Biochemist: The target is a GYD domain-containing protein from Nisaea sp.: MGVYILRAKWGPEAFKGVLANPADRRGPVEKLMAANKLTLRDMFYSPDRRETVMICEGHYDDVTAYTMIGFATGAFQDTTIENLISTEAMTAAMVSAQKRASAYSAPNEDEIDRILLEE

The starting binder is a nanobody, numbered sequentially along its chain: DVQLVESGGGLVQPGGSLRLSCAASGRTSSIYESGWFRQAPGKAREFVVAIASFGITLDAVSLEGRFTISRDNAKNTVYLQINSLRPEDTAVYYCASSKGLWLPFGYHPSQMDYWGQGTLVTVSS

Modelled complex:
Amino acid sequence: MGVYILRAKWGPEAFKGVLANPADRRGPVEKLMAANKLTLRDMFYSPDRRETVMICEGHYDDVTAYTMIGFATGAFQDTTIENLISTEAMTAAMVSAQKRASAYSAPNEDEIDRILLEE
Amino acid sequence: DVQLVESGGGLVQPGGSLRLSCAASGRTSSIYESGWFRQAPGKAREFVVAIASFGITLDAVSLEGRFTISRDNAKNTVYLQINSLRPEDTAVYYCASSKGLWLPFGYHPSQMDYWGQGTLVTVSS
């Protein structure tokens, strides 16, 4: 389970649909994601980039399958998937990196072993 | 290819109801979305309602929920239920379908790959 930002750039045909039928698309998108085993956490538009921005939860393979369908149908022109981690998970990574950094400057194999073998 | 045939149009009184049908034939396995558009005299063809993958539906907000789409997959047929008919609903109603998935963006006639010939609905005033 992970958290992802999806960015889907609008093409000319998508833009025509938006102009022709202004409406909030959160509901329909949420249902479509649920059918793909994804939970929509929030949805935004980026007018400057002409994108729909979706924050969702699920497994990466389900996120990937969801975006592949968008490509296959021609609905998406350009999409990106970005995995996010919590501030808590990032803090744990920082602590691990700090410990491992000491090994990069260790003078010999015995000191490297001591640093990396400490729990 | 795909052929779409509408039926069920006719003359109705204000406040009445109609059910339109759209029978699809041919290579329908690549169709992701089906829907209804309408064109009043002197106006552009406009979106009414669509049904997408997984049975998810979207209607034009300005129509106040009076238009409902449904699908019978065994018959390859899509239906439009029109309730509380008004004189301004007088139009030719077109069935359309698309190989694209447009639900996240909204619907425009240029996105549709197949069109029926249309069925006239007249609401007398």

Structural biologist: Every structure and outcome here is a computed prediction, unconfirmed by experiment.

Biochemist: What does Phe105Trp + Gly106Asn do in the binder's CDR3?

Structural biologist: It is predicted to destabilize the complex greatly, leaving no reliable pose. Phe105 originally nestles against target Trp10, Ala14, Ala75 and Phe76, while Gly106 grazes target Gly17 and Arg25. Both replacements are larger, so either might crowd the interface.

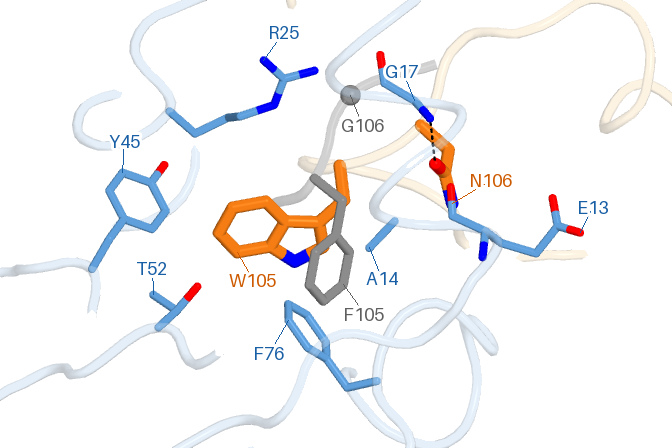
Phe105Trp + Gly106Asn near target Ala14, Gly17, Arg25 and Phe76, with old side chains gray, new ones orange and target residues blue. Dashes in these pictures mark polar contacts in a single prediction; the description keeps to bonds found in a majority of the models.

Biochemist: And Gln111Asn, further along CDR3?

Structural biologist: That is computed to be unfavorable, so the start remains the running best. The shorter amide still hydrogen-bonds to the backbone of target Glu13, and binder His108 gains contact with target Ala20. These contacts don't explain the decline.

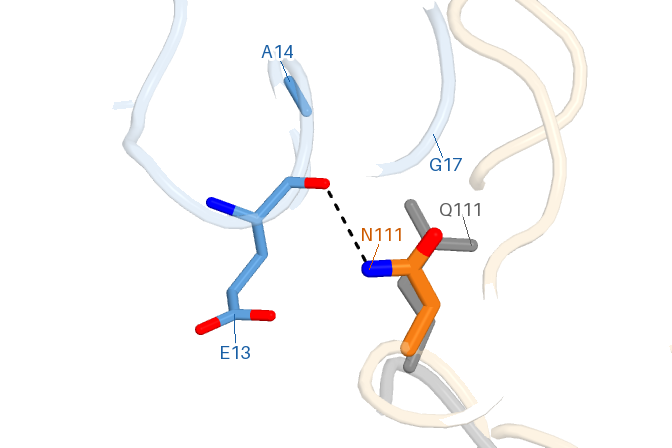
Gln111Asn beside target Glu13, Ala14 and Gly17.

Biochemist: How about Leu58Gln in CDR2?

Structural biologist: It is predicted to stabilize the complex, and this design becomes the running best. Leucine only brushes target Arg25 and Pro28, whereas glutamine hydrogen-bonds to Arg25 and rests against Pro28. An amide probably suits that charged neighbor better than a hydrocarbon does. Binder Leu103 also gains contact with target Val29.

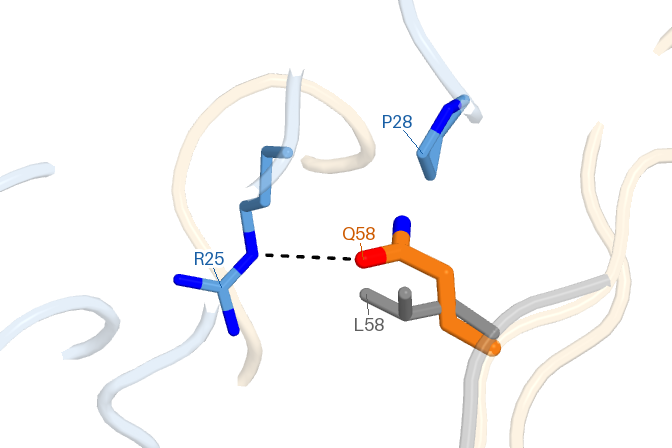
Leu58Gln with target Arg25 and Pro28.

Biochemist: What happens with Leu103Met in CDR3?

Structural biologist: The change is computed to be unfavorable. Leucine lies against target Pro28 and Val29; methionine keeps Pro28 but trades Val29 for Leu32. The branched, less flexible leucine may fit this helix better.

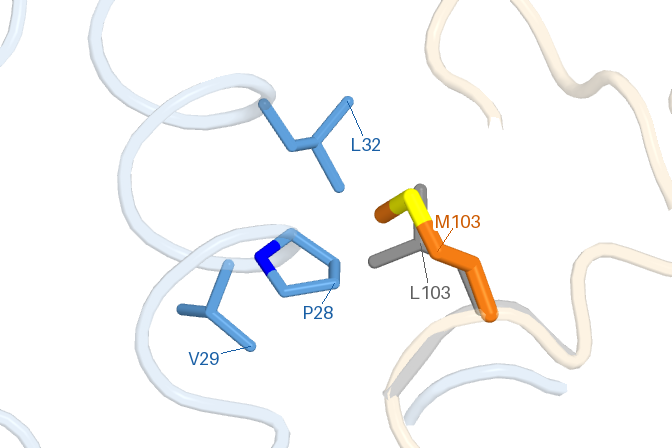
Leu103Met with target Pro28, Val29 and Leu32.

Biochemist: And Gly106Arg + Ser110Thr, both in CDR3?

Structural biologist: Together they are computed to be highly unfavorable, and the binder cannot be placed with confidence. Arginine may not fit where glycine skims target Gly17 and Arg25, but threonine could also disturb serine's hydrogen bond to target Glu13.

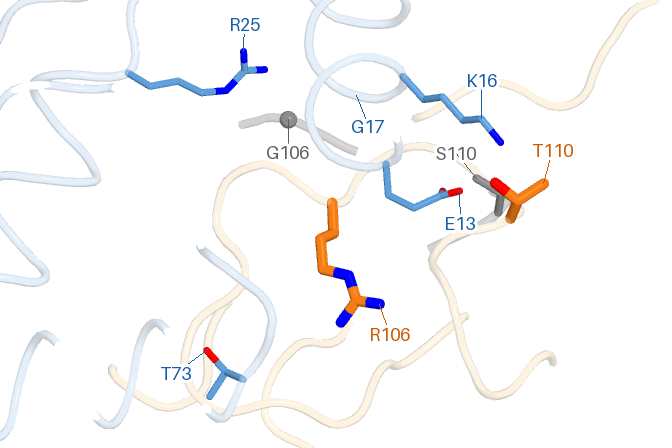
Gly106Arg + Ser110Thr laid onto the earlier design's pose, near target Glu13, Gly17 and Arg25.

Biochemist: What about Phe54Tyr + Pro104Gly, spanning CDR2 and CDR3?

Structural biologist: This design is predicted to destabilize the complex greatly. Tyrosine keeps phenylalanine's contacts with target Leu32 and Ala35. Proline lightly touches target Arg25, Val29, Ala75 and Phe76, while glycine makes a backbone hydrogen bond to Arg25. Binder Leu103 and Phe105 gain packing, but binder Gln58 loses target Arg25 and Pro28, and binder Tyr32 loses target Thr73. A looser CDR3 might cause this rearrangement, though neither change is tested alone.

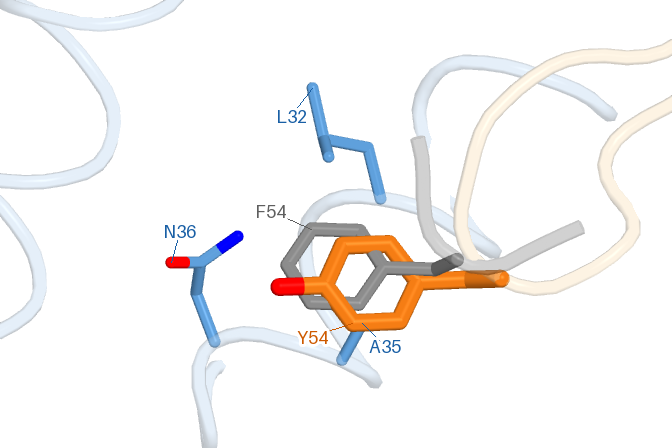
Phe54Tyr beside target Leu32, Ala35 and Asn36.

Biochemist: How does Tyr107Pro in CDR3 fare?

Structural biologist: It is computed to be strongly unfavorable, with no dependable pose. The backbone of Tyr107 hydrogen-bonds to target Asn21. Proline lacks an amide hydrogen and restricts backbone shape, either of which could disrupt that arrangement.

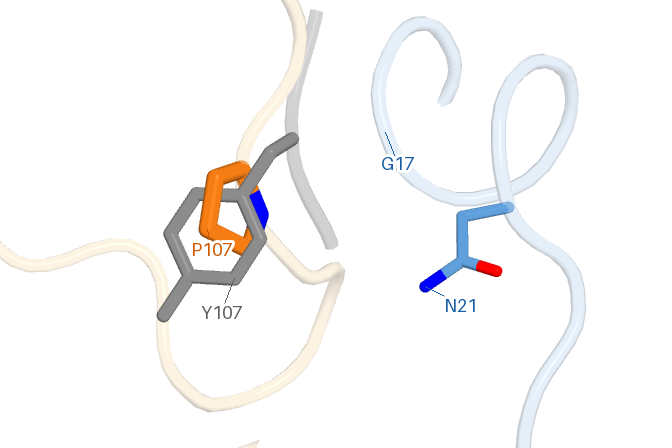
Tyr107Pro near target Gly17 and Asn21.

Biochemist: And Leu101Asn + Phe105Trp in the same loop?

Structural biologist: The pair is predicted to destabilize the complex. Asn101 still touches target Thr73 but loses leucine's backbone hydrogen bond with it. Trp105 keeps phenylalanine's packing and its backbone bonds to target Val18 and Arg25, adding a hydrogen bond to the backbone of target Ala75. Tryptophan can evidently fit, which casts suspicion on Gly106Asn in the earlier pairing.

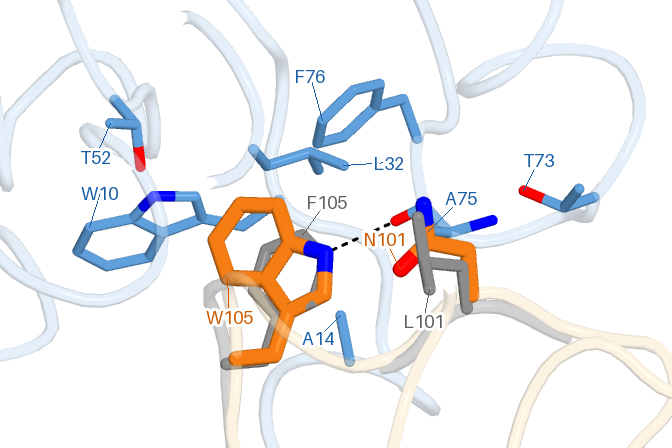
Leu101Asn + Phe105Trp among target Trp10, Ala14, Thr73, Ala75 and Phe76.

Biochemist: What does Lys99Pro + Gly106Ala do in CDR3?

Structural biologist: It is computed to be very unfavorable, and no trustworthy pose emerges. Lys99 only grazes target Thr73, as Gly106 does target Gly17 and Arg25. Every design replacing Gly106 has lacked a clear pose, suggesting that its small size or backbone freedom matters, although proline could distort the loop too.

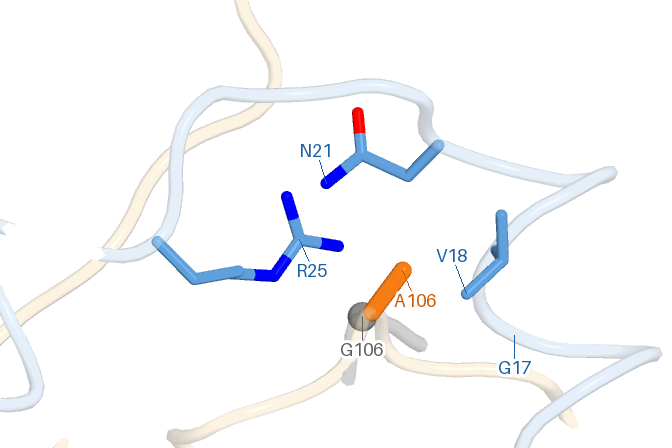
Gly106Ala near target Gly17, Val18, Asn21 and Arg25.

Biochemist: How about Tyr32His + Leu103Tyr, in CDR1 and CDR3?

Structural biologist: They are predicted to destabilize the complex severely, leaving the binder's placement uncertain. In the running best, Tyr32 leans on target Thr73, and Leu103 on target Pro28 and Val29. A rigid ring may fit poorly against that helix, but histidine's share cannot be separated.

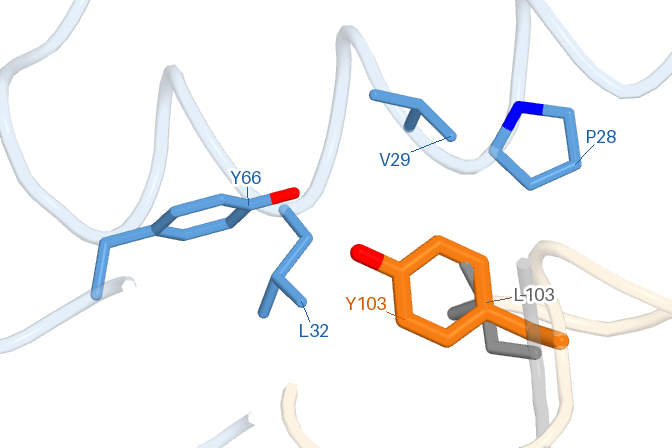
Leu103Tyr with target Pro28, Val29, Leu32 and Tyr66.

Biochemist: And Leu101Trp alone?

Structural biologist: It is computed to be unfavorable. Tryptophan spreads beyond target Thr73 to Leu32, Tyr66, Ile69 and Gly70, yet loses the backbone hydrogen bond with Thr73, just as asparagine does. That bond may matter more than extra packing.

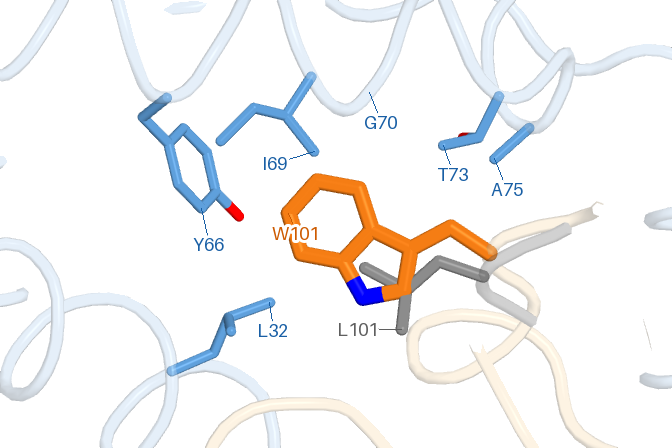
Leu101Trp among target Leu32, Tyr66, Ile69, Gly70 and Thr73.

Biochemist: What about its neighbor, Gly100Asp?

Structural biologist: This is predicted to destabilize the complex. Aspartate sits against target Thr73, which glycine hardly reaches. Placing a negative charge there without a compensating partner may cost more than the contact returns.

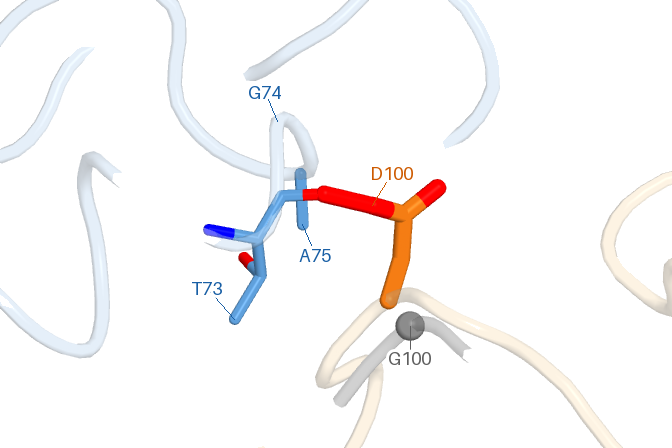
Gly100Asp beside target Thr73, Gly74 and Ala75.

Biochemist: And Gly100Arg + Pro104Tyr in CDR3?

Structural biologist: This design is computed to be favorable and becomes the running best, retaining Gln58. Arg100 forms a salt bridge with target Glu13, lies against target Gly74 and hydrogen-bonds to its backbone. That nearby glutamate might also explain aspartate's result. Where proline makes only glancing contact, Tyr104 packs against target Val29, Leu32, Ala75 and Phe76 and hydrogen-bonds to target Tyr66, apparently filling a hydrophobic hollow. Binder Leu101 gains target Ala75, while binder Ser110 loses its bond to Glu13. Neither change can take the credit alone.

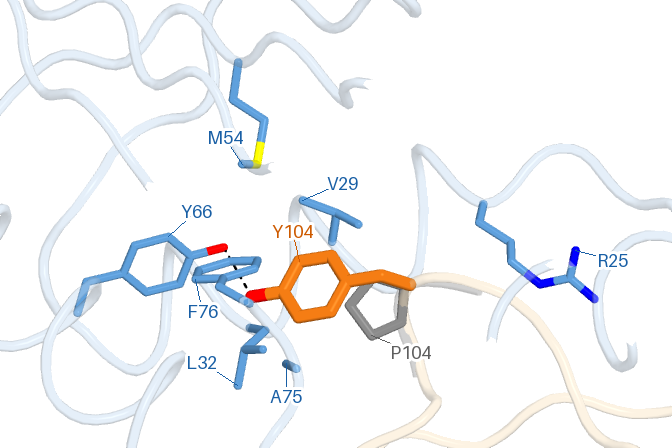
Pro104Tyr among target Val29, Leu32, Tyr66, Ala75 and Phe76.

Biochemist: What happens with Lys99Gly + Tyr107Met in that loop?

Structural biologist: The pair is predicted to destabilize the complex greatly. Gly99 gives up lysine's faint contact with target Thr73, and Met107 merely skims target Gly17, Ala20 and Asn21, losing the backbone bond to Asn21. Despite some new packing elsewhere, binder Tyr104 loses its bond to target Tyr66, and binder Leu101 and Leu103 lose target Ala75 and Val29, respectively. The whole loop may shift.

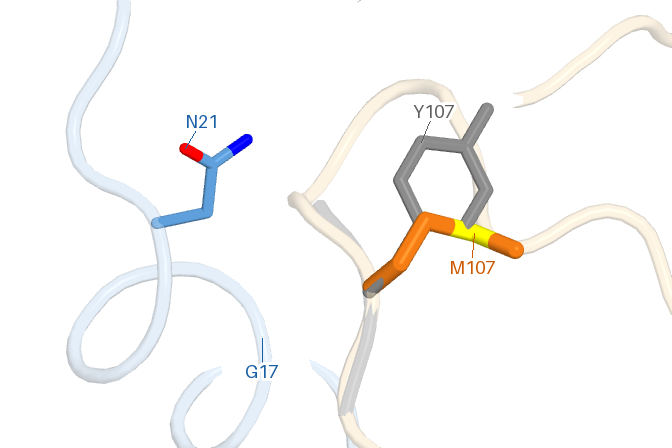
Tyr107Met near target Gly17 and Asn21.

Biochemist: How does Leu103Phe + His108Ser fare, also in CDR3?

Structural biologist: It is computed to be highly unfavorable. Phe103, like methionine there, exchanges target Val29 for Leu32. His108 touches target Lys16 and Ala20, whereas the smaller serine reaches only Lys16. Either loss could contribute.

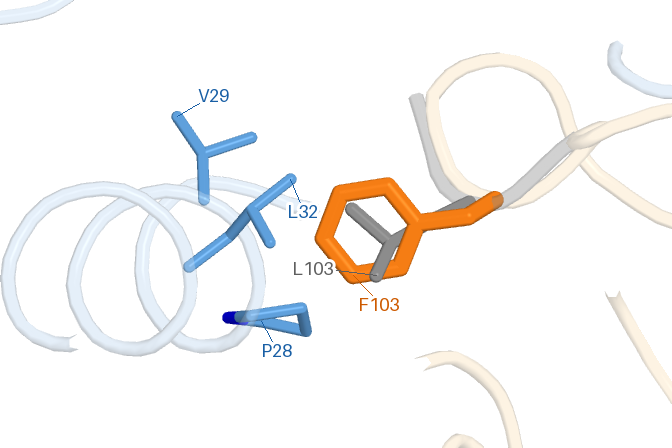
Leu103Phe with target Pro28, Val29 and Leu32.

Biochemist: And His108Thr by itself?

Structural biologist: That change is predicted to destabilize the complex. Threonine likewise keeps target Lys16 and loses Ala20, and the salt bridge from binder Arg100 to target Glu13 disappears. Histidine's longer reach along this helix may help seat the loop.

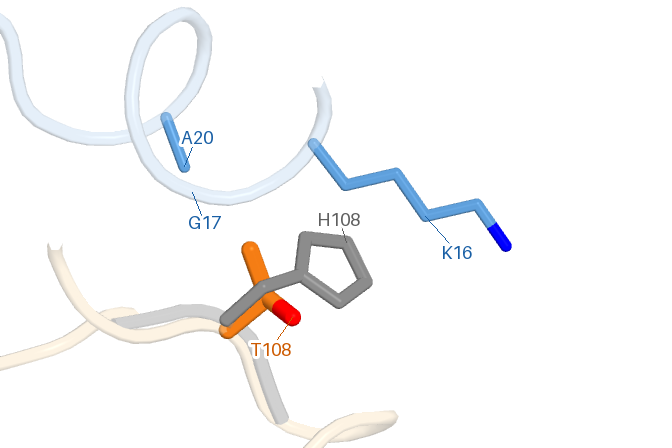
His108Thr beside target Lys16, Gly17 and Ala20.

Biochemist: What about Tyr32His + Tyr107Gln?

Structural biologist: The combination is computed to be strongly unfavorable. His32 still meets target Thr73, while Gln107 hydrogen-bonds to target Asn21 through its side chain instead of its backbone. Binder Val61 gains target Ala23, but binder Gln58 and Leu103 lose target Pro28 and Val29, respectively, and binder Phe105 loses its backbone bond to target Arg25. Either change might alter how the binder sits.

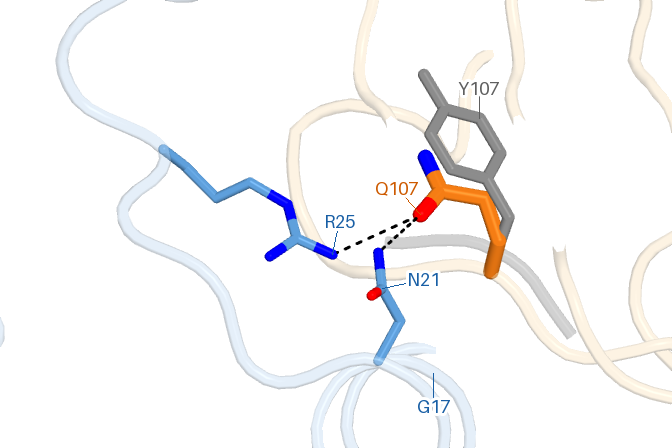
Tyr107Gln near target Gly17, Asn21 and Arg25.

Biochemist: Which design is best overall?

Structural biologist: The one carrying Leu58Gln + Gly100Arg + Pro104Tyr, which is computed to be far more favorable than the start and has a confidently modelled interface: DVQLVESGGGLVQPGGSLRLSCAASGRTSSIYESGWFRQAPGKAREFVVAIASFGITQDAVSLEGRFTISRDNAKNTVYLQINSLRPEDTAVYYCASSKRLWLYFGYHPSQMDYWGQGTLVTVSS

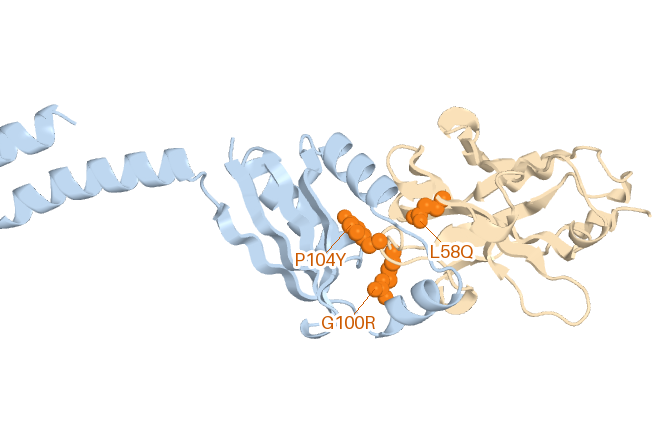
The final complex, with the target pale blue, the binder pale orange and side chains that differ from the start as orange spheres.

Biochemist: So what does this target want from a binder?

Structural biologist: The predictions favor an interface carried by CDR3, with a hydrophobic center. On the binder, that means branched Leu103 against target Pro28 and Val29, and aromatic Phe105 against target Trp10, Ala14 and Ala75. They also favor, as a pair, positive Arg100 near target Glu13 and aromatic Tyr104 with its hydroxyl reaching target Tyr66. Around these, they favor a polar amide at binder position 58 for target Arg25, and histidine at 108 spanning target Lys16 and Ala20. Binder Tyr32, Phe47, Phe54 and Ile56 supply further packing.

They also appear to favor preserving the backbone hydrogen bonds of binder Leu101, Phe105 and Tyr107, and keeping Gly106, although that glycine is never changed alone. They disfavor aspartate at binder position 100, proline at 107, shorter side chains at 108 or 111, and replacing the leucines at 101 or 103, even when the newcomer touches more of the target.